# Substitutions in a nanobody against the tobacco eIF3B RRM domain

The target was the RRM domain of eukaryotic translation initiation factor 3 subunit B from Nicotiana tabacum.

Target sequence: NILVVDNLPVVPKEKFEKLEGVVRKIYSQLGVIKEDGLWMPVDPETHKTLGYCFIEYNTPQEAELSKEKTHGYKLDRSHIFAVNMFDD

Starting nanobody (numbered sequentially, not by an antibody scheme): QVQLQESGGGLVQAGGSLRLSCAVSGIDVADTPVYWYRQAPGKQRELVAIIIAGGIAFYADSAKGRFTISRDNTKNTVYLQMDNLKPEDTAVYYCNAWDLTDDYWGQGTQVTVSS

Predicted structure:
Amino acid sequence: NILVVDNLPVVPKEKFEKLEGVVRKIYSQLGVIKEDGLWMPVDPETHKTLGYCFIEYNTPQEAELSKEKTHGYKLDRSHIFAVNMFDD
Amino acid sequence: QVQLQESGGGLVQAGGSLRLSCAVSGIDVADTPVYWYRQAPGKQRELVAIIIAGGIAFYADSAKGRFTISRDNTKNTVYLQMDNLKPEDTAVYYCNAWDLTDDYWGQGTQVTVSS
């Protein structure tokens, strides 16, 4: 029940909260994200995001629906969501 | 020099419709996600709808089935068609665009739905 959302922008520390917020707003429309179920890894030295995140839903059905609805969607000129199931 | 300007708000009876417009300059709405938010008095600002660059729309539960976000790339304008309006929809409506670096907001347009 975990998605990997790839092809996200690489942003500095100052924009982390905004990027996370956008991703959360989109993906929370498709299912209930578990508490602390969205995490966006950063480089520990530069604090920039790494261009992907993980989203854990309460159910596998929500995760599969979210993948189906968002994979291939064009966020902006340079970024098209690449969404896959993490556990498999 | 990015500017977003909302218009189309006003007073309407319950069950009625309004179309809000967000005229955008300085960025291309075909390449940037655009959002509609609203804020009722004493409440937190809440997301209503999103249109992403690919043209796909997402809606809050409160808007689903009644509101439609769309855009006209030739006018660089995003719209929110609001149908079957309820008094609960009374709020200031804001459009928002984010270009990965900066967050741009309009000044808002008042929508008032009378019972």
């Amino acid at each position: 029940n975990i998605l990997v959302v790839d092809n996200l922008p690489v942003v500095p520390k100052e924009k982390f909260e905004k990027l996370e917020g956008v991703v959360r707003k989109i993906y929370s429309q498709l299912g209930v994200i578990k508490e602390d179920g969205l995490w966006m890894p950063v480089d520990p030295e530069t604090h920039k995001t790494l261009g992907y995140c993980f989203i854990e839903y309460n159910t596998p059905q929500e995760a599969e629906l979210s993948k189906e609805k968002t994979h291939g969607y064009k966020l902006d000129r340079s970024h098209i969501f690449a969404v896959n199931m993490f556990d498999d | 020099q990015v500017q977003l300007q909302e218009s189309g708000g006003g007073l309407v009876q319950a069950g009625g419709s309004l179309r809000l417009s967000c005229a955008v300059s300085g960025i291309d709405v075909a390449d940037t996600p655009v959002y509609w938010y609203r804020q009722a008095p004493g409440k937190q600002r809440e997301l209503v709808a999103i249109i992403i660059a690919g043209g796909i729309a997402f809606y809050a539960d409160s808007a689903k089935g009644r509101f439609t976000i769309s855009r006209d790339n030739t006018k660089n304008t995003v719209y929110l068609q609001m149908d079957n309006l309820k008094p609960e929809d009374t709020a200031v409506y804001y459009c928002n665009a984010w270009d990965l670096t900066d967050d741009y907001w309009g000044q808002g347009t008042q929508v008032t739905v009378s019972s």

All structures and outcomes described here were predicted by a structural model and, though plausible, were not verified by experiment.

## CDR2 and a position in CDR3

The first mutant carried I56→N in the binder's CDR2, where the isoleucine had rested against target Y73. It outperformed the starting design in silico and became the parent sequence, the base for further substitutions. N56 still touched target Y73, so the contacts did not explain the gain, although a polar amide may suit a partly exposed site better than a hydrocarbon does.

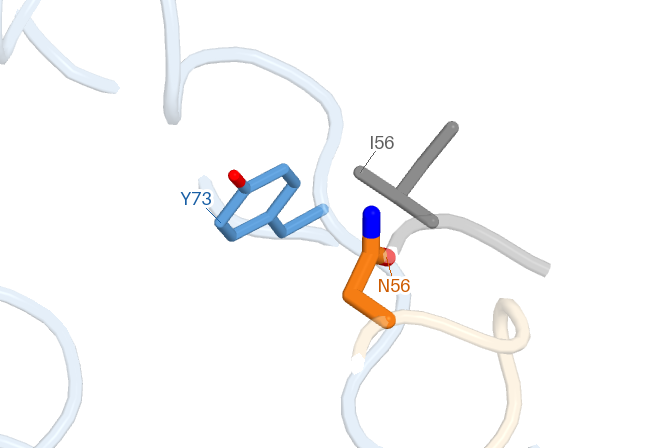
I56→N beside target Y73, with the old side chain in gray, the new one in orange and the target in blue. Each close-up shows one of several predicted models, with close polar atoms joined by dashes; the text goes by what most predictions agree on, which may be fewer bonds.

F58→I replaced a CDR2 ring that lay against target I26, Q29 and Y73. The mutant performed on a par with the parent sequence, and F58 was retained. I58 reached target K25, I26 and Q29 but not Y73, and binder I50 lost contact with target K25. A branched hydrophobic side chain apparently sufficed in this background.

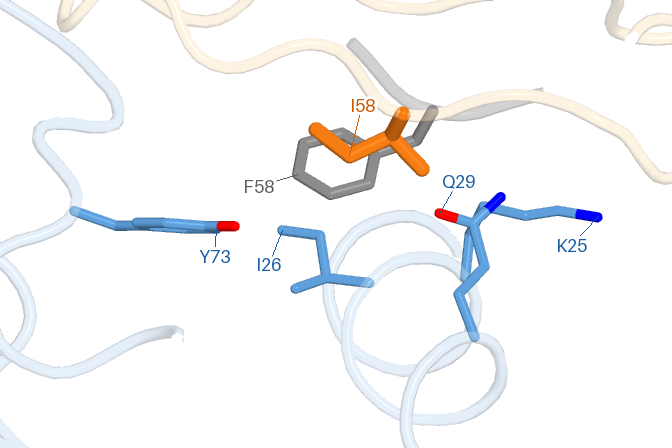
F58→I with target K25, I26, Q29 and Y73.

In CDR3, D99→T changed an aspartate that had no steady contact with the target. This mutant underperformed in silico and was dropped. T99 made no lasting contact either, leaving the cause unclear; the aspartate may have helped to shape the loop.

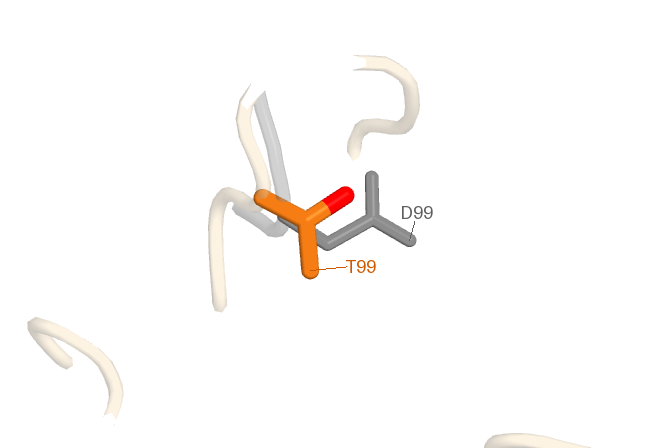
D99→T, with no target residue near enough to be drawn.

I52→S altered the CDR2 residue nestled against target Y73, K74 and L75. The mutant underperformed by a wide margin, and the model could not place it on the target with confidence. Serine probably offered too little nonpolar surface to cover this stretch of target loop.

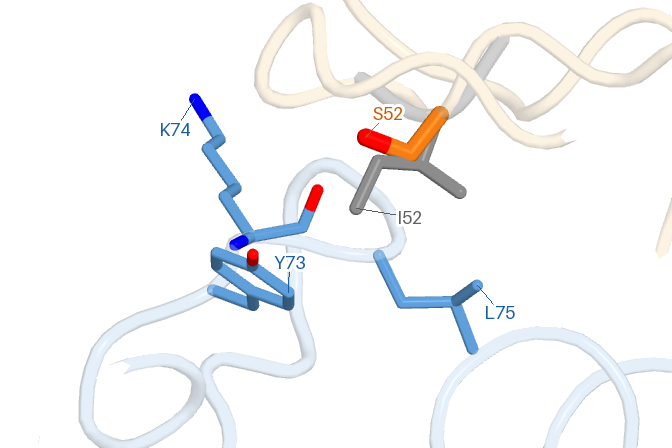
I52→S laid onto the pose of the parent sequence, with target Y73, K74 and L75.

N56→H and F58→L were made together in CDR2. Both original residues touched target Y73, and F58 also met target I26 and Q29. In silico, the pair fell far below the parent sequence. No reliable binding arrangement emerged. Changing both neighbors of the target tyrosine may have unsettled the loop, but neither substitution could be blamed separately.

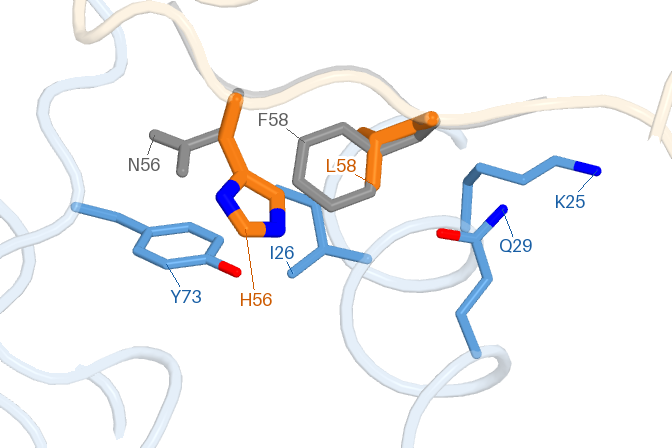
N56→H and F58→L with target K25, I26, Q29 and Y73.

I52→T put a small, branched, polar residue where isoleucine had contacted target Y73, K74 and L75. It underperformed and was not kept. T52 hydrogen-bonded to the backbone of target K74 and still touched L75, but it no longer met Y73, and binder Y35 lost contact with target K18. The new bond seemingly did not repay the lost hydrophobic packing.

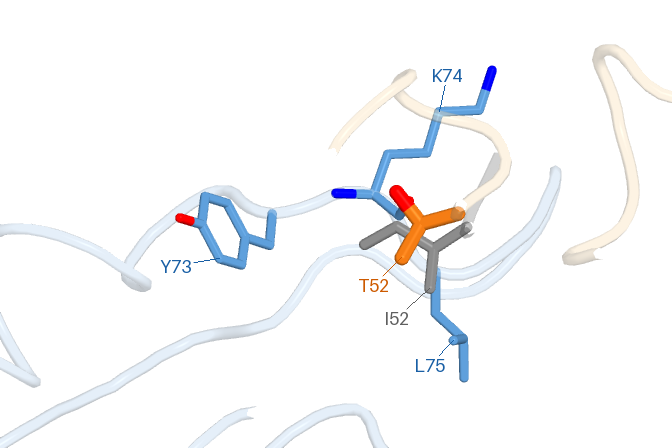
I52→T beside target Y73, K74 and L75.

Further along CDR2, Y59→I changed a residue whose backbone hydrogen-bonded to target Q29. The computed result was essentially unchanged, so Y59 stayed. I59 preserved the bond, while binder K64 lost contact with target Q29. A main-chain interaction can survive a change of side chain, which probably accounted for the tolerance.

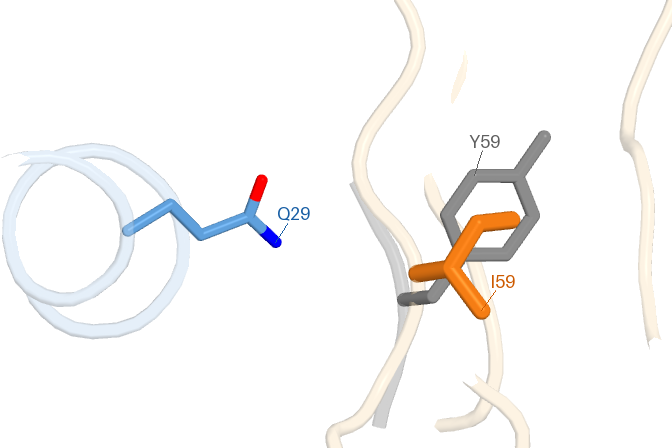
Y59→I beside target Q29.

## CDR1 and CDR3 at the target's loops

The next mutant combined P33→V in CDR1 with L100→A in CDR3. The proline had leaned on target L75, and the leucine on target P9. Together the substitutions outperformed the parent sequence in silico, and both were carried forward. V33 and A100 kept the same partners, while binder Y35 lost contact with target V22 and binder W98 with target V11 and K15. These contacts offered no clear reason for the improvement, and its source within the pair remained unknown.

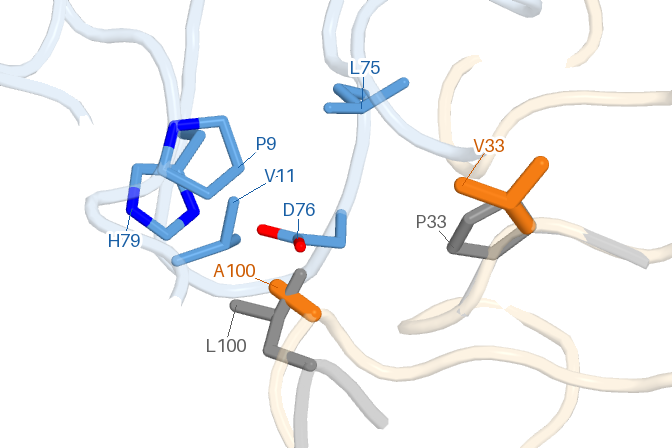
P33→V and L100→A with target P9, V11, L75, D76 and H79.

## CDR2 between the target's helix and Y73 loop

I52→V was paired with G54→N. Binder I52 had sat against target Y73, K74 and L75, and G54 had formed a backbone-to-backbone hydrogen bond with target K74. The double mutant underperformed and was set aside. V52 touched only target Y73 and L75, while N54 kept the backbone bond and contacted target Y73 and K74. Binder N56, W98 and T101 gained contacts with target Y73, V11 and K15, respectively, but binder A53 lost its backbone bond to target K74. A poorer fit between the loops may have outweighed the additions.

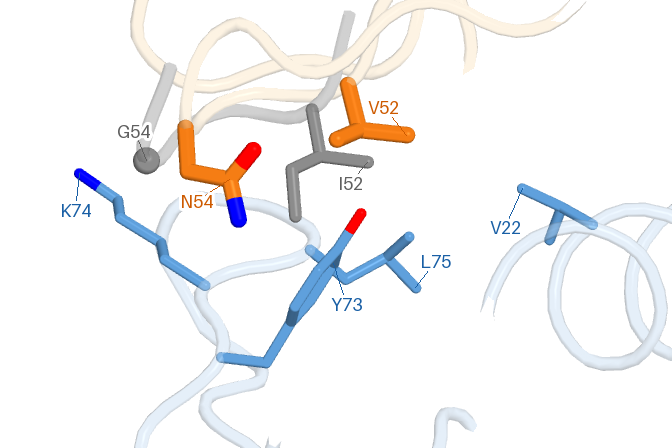
I52→V and G54→N with target V22, Y73, K74 and L75.

F58→N exchanged the ring spanning target I26, Q29 and Y73 for a small amide. This mutant greatly underperformed in silico. N58 touched target K25, I26 and Q29 and hydrogen-bonded to Q29, and binder N56 gained a hydrogen bond to target Y73. Position 58 itself no longer reached that tyrosine, and the polar bonds were apparently a poor replacement for a broad nonpolar surface.

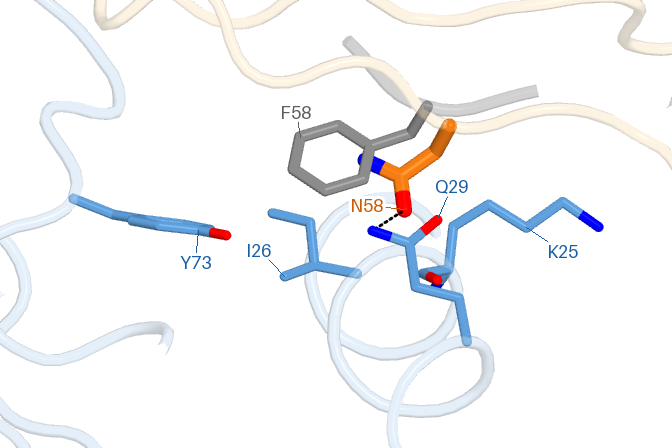
F58→N with target K25, I26, Q29 and Y73.

F58→I was then tried in the parent sequence containing V33 and A100, where the phenylalanine still met target I26, Q29 and Y73. Here it underperformed, and F58 remained. I58 touched only target K25 and I26, and binder I50 again lost target K25. Unlike the earlier I58 mutant, this one also missed target Q29, suggesting that the adequacy of isoleucine depended on the rest of the binder.

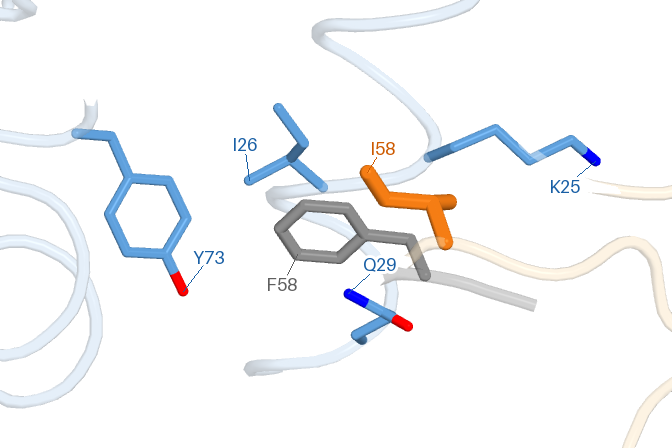
F58→I among target K25, I26, Q29 and Y73.

On its own, I52→V trimmed one carbon from the side chain facing target Y73, K74 and L75. The mutant performed far below the parent sequence, and its position on the target was uncertain. As with serine and threonine, the full bulk of isoleucine seemed to matter. Why valine had fared less badly alongside G54→N was unclear.

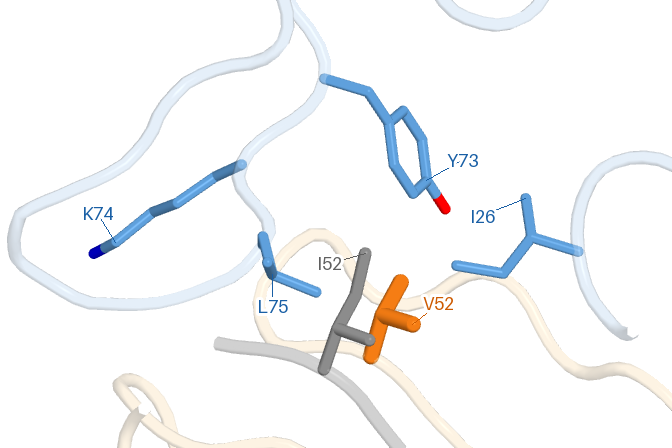
I52→V with target I26, Y73, K74 and L75.

G54→N and F58→I together changed the glycine bonded to the backbone of target K74 and the ring contacting target I26, Q29 and Y73. The combination underperformed heavily in silico. It yielded no trustworthy complex from which to read contacts. F58→I alone had cost less in this background, so N54 probably added to the damage.

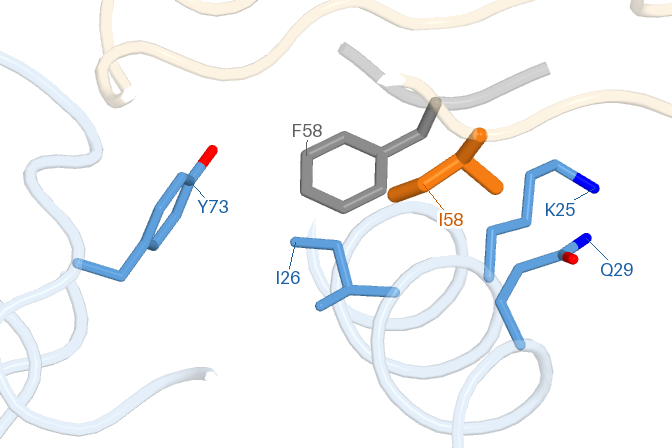
F58→I, from the mutant also carrying G54→N, with target K25, I26, Q29 and Y73.

Another mutant joined V34→M in CDR1 to G54→N. V34 had no persistent target contact, whereas G54 made its main-chain bond to target K74. A large computed drop followed, and neither substitution was kept. M34 made no steady contact, and N54 retained the bond. Binder Y37, N56 and W98 gained contacts with target K18, Y73 and V11, respectively, while binder I50 lost target K25 and binder A100 lost target P9. Binder A53 again lost its backbone bond to target K74, hinting at a distorted CDR2, though a contribution from the bulkier methionine could not be excluded.

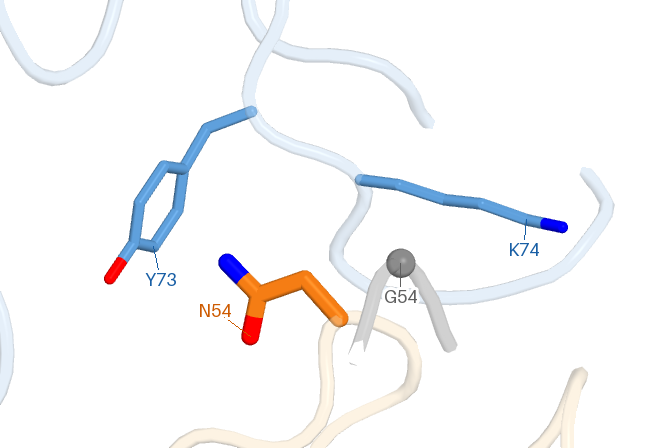
G54→N, from the mutant also carrying V34→M, beside target Y73 and K74.

## The CDRs near the target's charged residues

D103→Q removed the CDR3 charge that formed salt bridges with target K15 and K18. The mutant severely underperformed the parent sequence, and the model found no convincing way to seat it. Glutamine can form hydrogen bonds but cannot balance a lysine's positive charge, so the lost attraction was the likely cause.

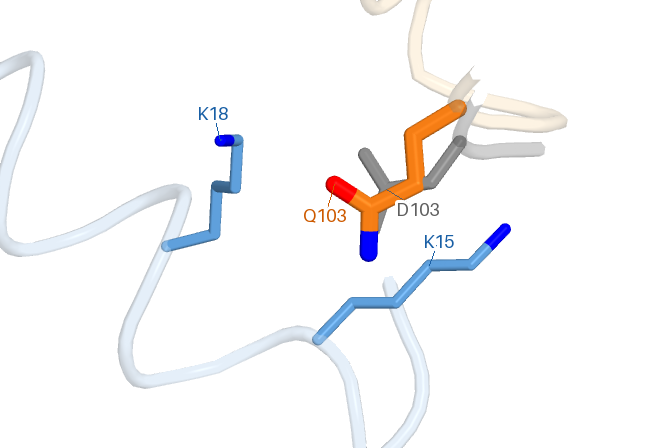
D103→Q with target K15 and K18.

In CDR1, T32→Y enlarged a residue that only grazed target L75 and D76. It outperformed the parent sequence in silico and was carried forward. Y32 had equally faint contact with those residues, and the differences appeared elsewhere. Binder Y37 met target K18, binder W98 met target K15, and the backbone of binder D99 hydrogen-bonded to target K15. Meanwhile binder A100 left target P9, and binder D103 lost its salt bridge to target K15. The tyrosine may have acted indirectly, by adjusting how the binder's loops sat.

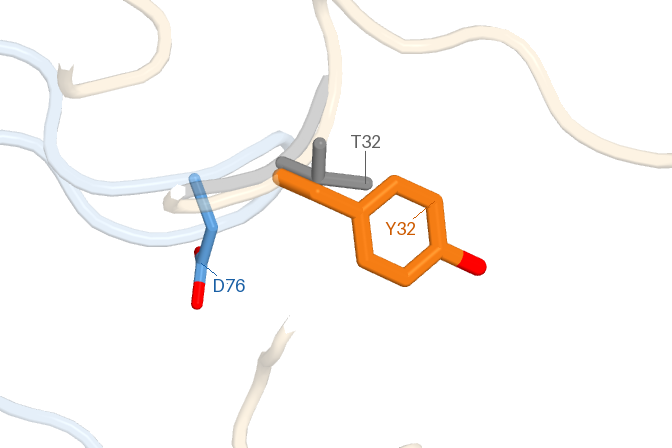
T32→Y beside target D76.

G54→N was made alone in the parent sequence containing Y32, at the glycine that bonded to the backbone of target K74. It underperformed by a large margin, and glycine was retained. N54 kept the bond and rested against target K74, and binder F58 gained target K25. However, binder I52 lost target K74, binder F58 lost target Y73, and binder Y37 lost target K18. Every mutant containing N54 had underperformed, consistent with a turn that depended on glycine's small size or backbone freedom.

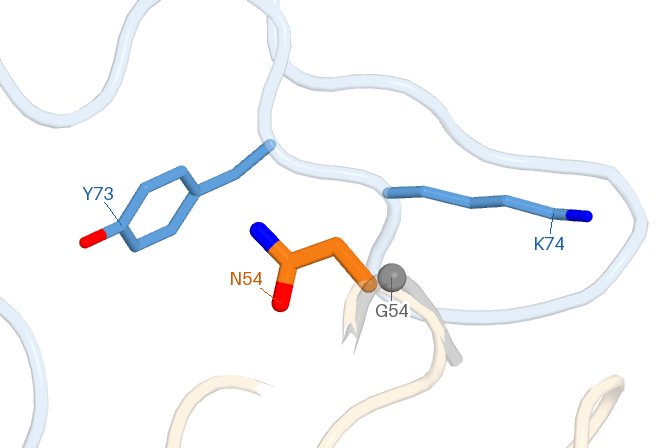
G54→N with target Y73 and K74.

## The whole interface

The best design carried T32→Y, P33→V, I56→N and L100→A. It far outperformed the starting nanobody in silico, and its interface was predicted with moderate confidence.

Final sequence: QVQLQESGGGLVQAGGSLRLSCAVSGIDVADYVVYWYRQAPGKQRELVAIIIAGGNAFYADSAKGRFTISRDNTKNTVYLQMDNLKPEDTAVYYCNAWDATDDYWGQGTQVTVSS

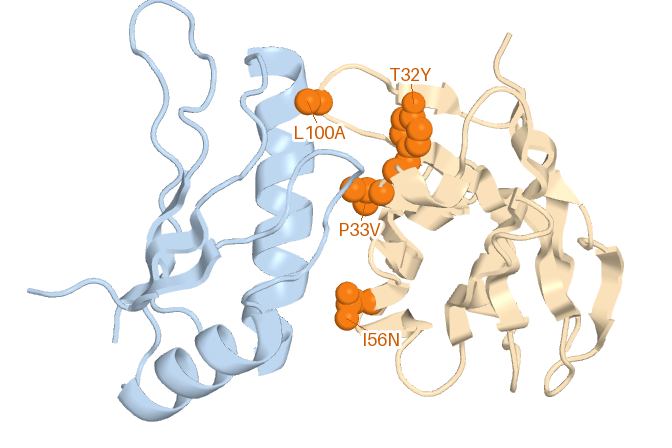
The final complex, with the target in pale blue, the binder in pale orange and the side chains that differ from the start as orange spheres.

The predictions favored a binder whose CDR2 fitted closely against target Y73, K74 and L75. That meant isoleucine at binder position 52, with A53 and a glycine at 54 supplying backbone hydrogen bonds. Phenylalanine was the most dependable residue at binder position 58, bridging target Y73 and the helix bearing I26 and Q29. Asparagine was preferred to isoleucine at binder position 56, while position 59, which bonded through its backbone, tolerated isoleucine.

In CDR3, the predictions favored a negative charge at position 103, facing target K18, and aspartate over threonine at 99. Binder W98 lay against target K15, K18 and L19, though it was never varied. Binder Y32, and V33 together with A100, were also favored, without gaining direct contacts of their own.

The changes to avoid, by these predictions, were a smaller side chain at binder position 52, asparagine at 54, a small polar residue at 58 and loss of the charge at 103. New hydrogen bonds did not compensate for weaker nonpolar packing around target Y73.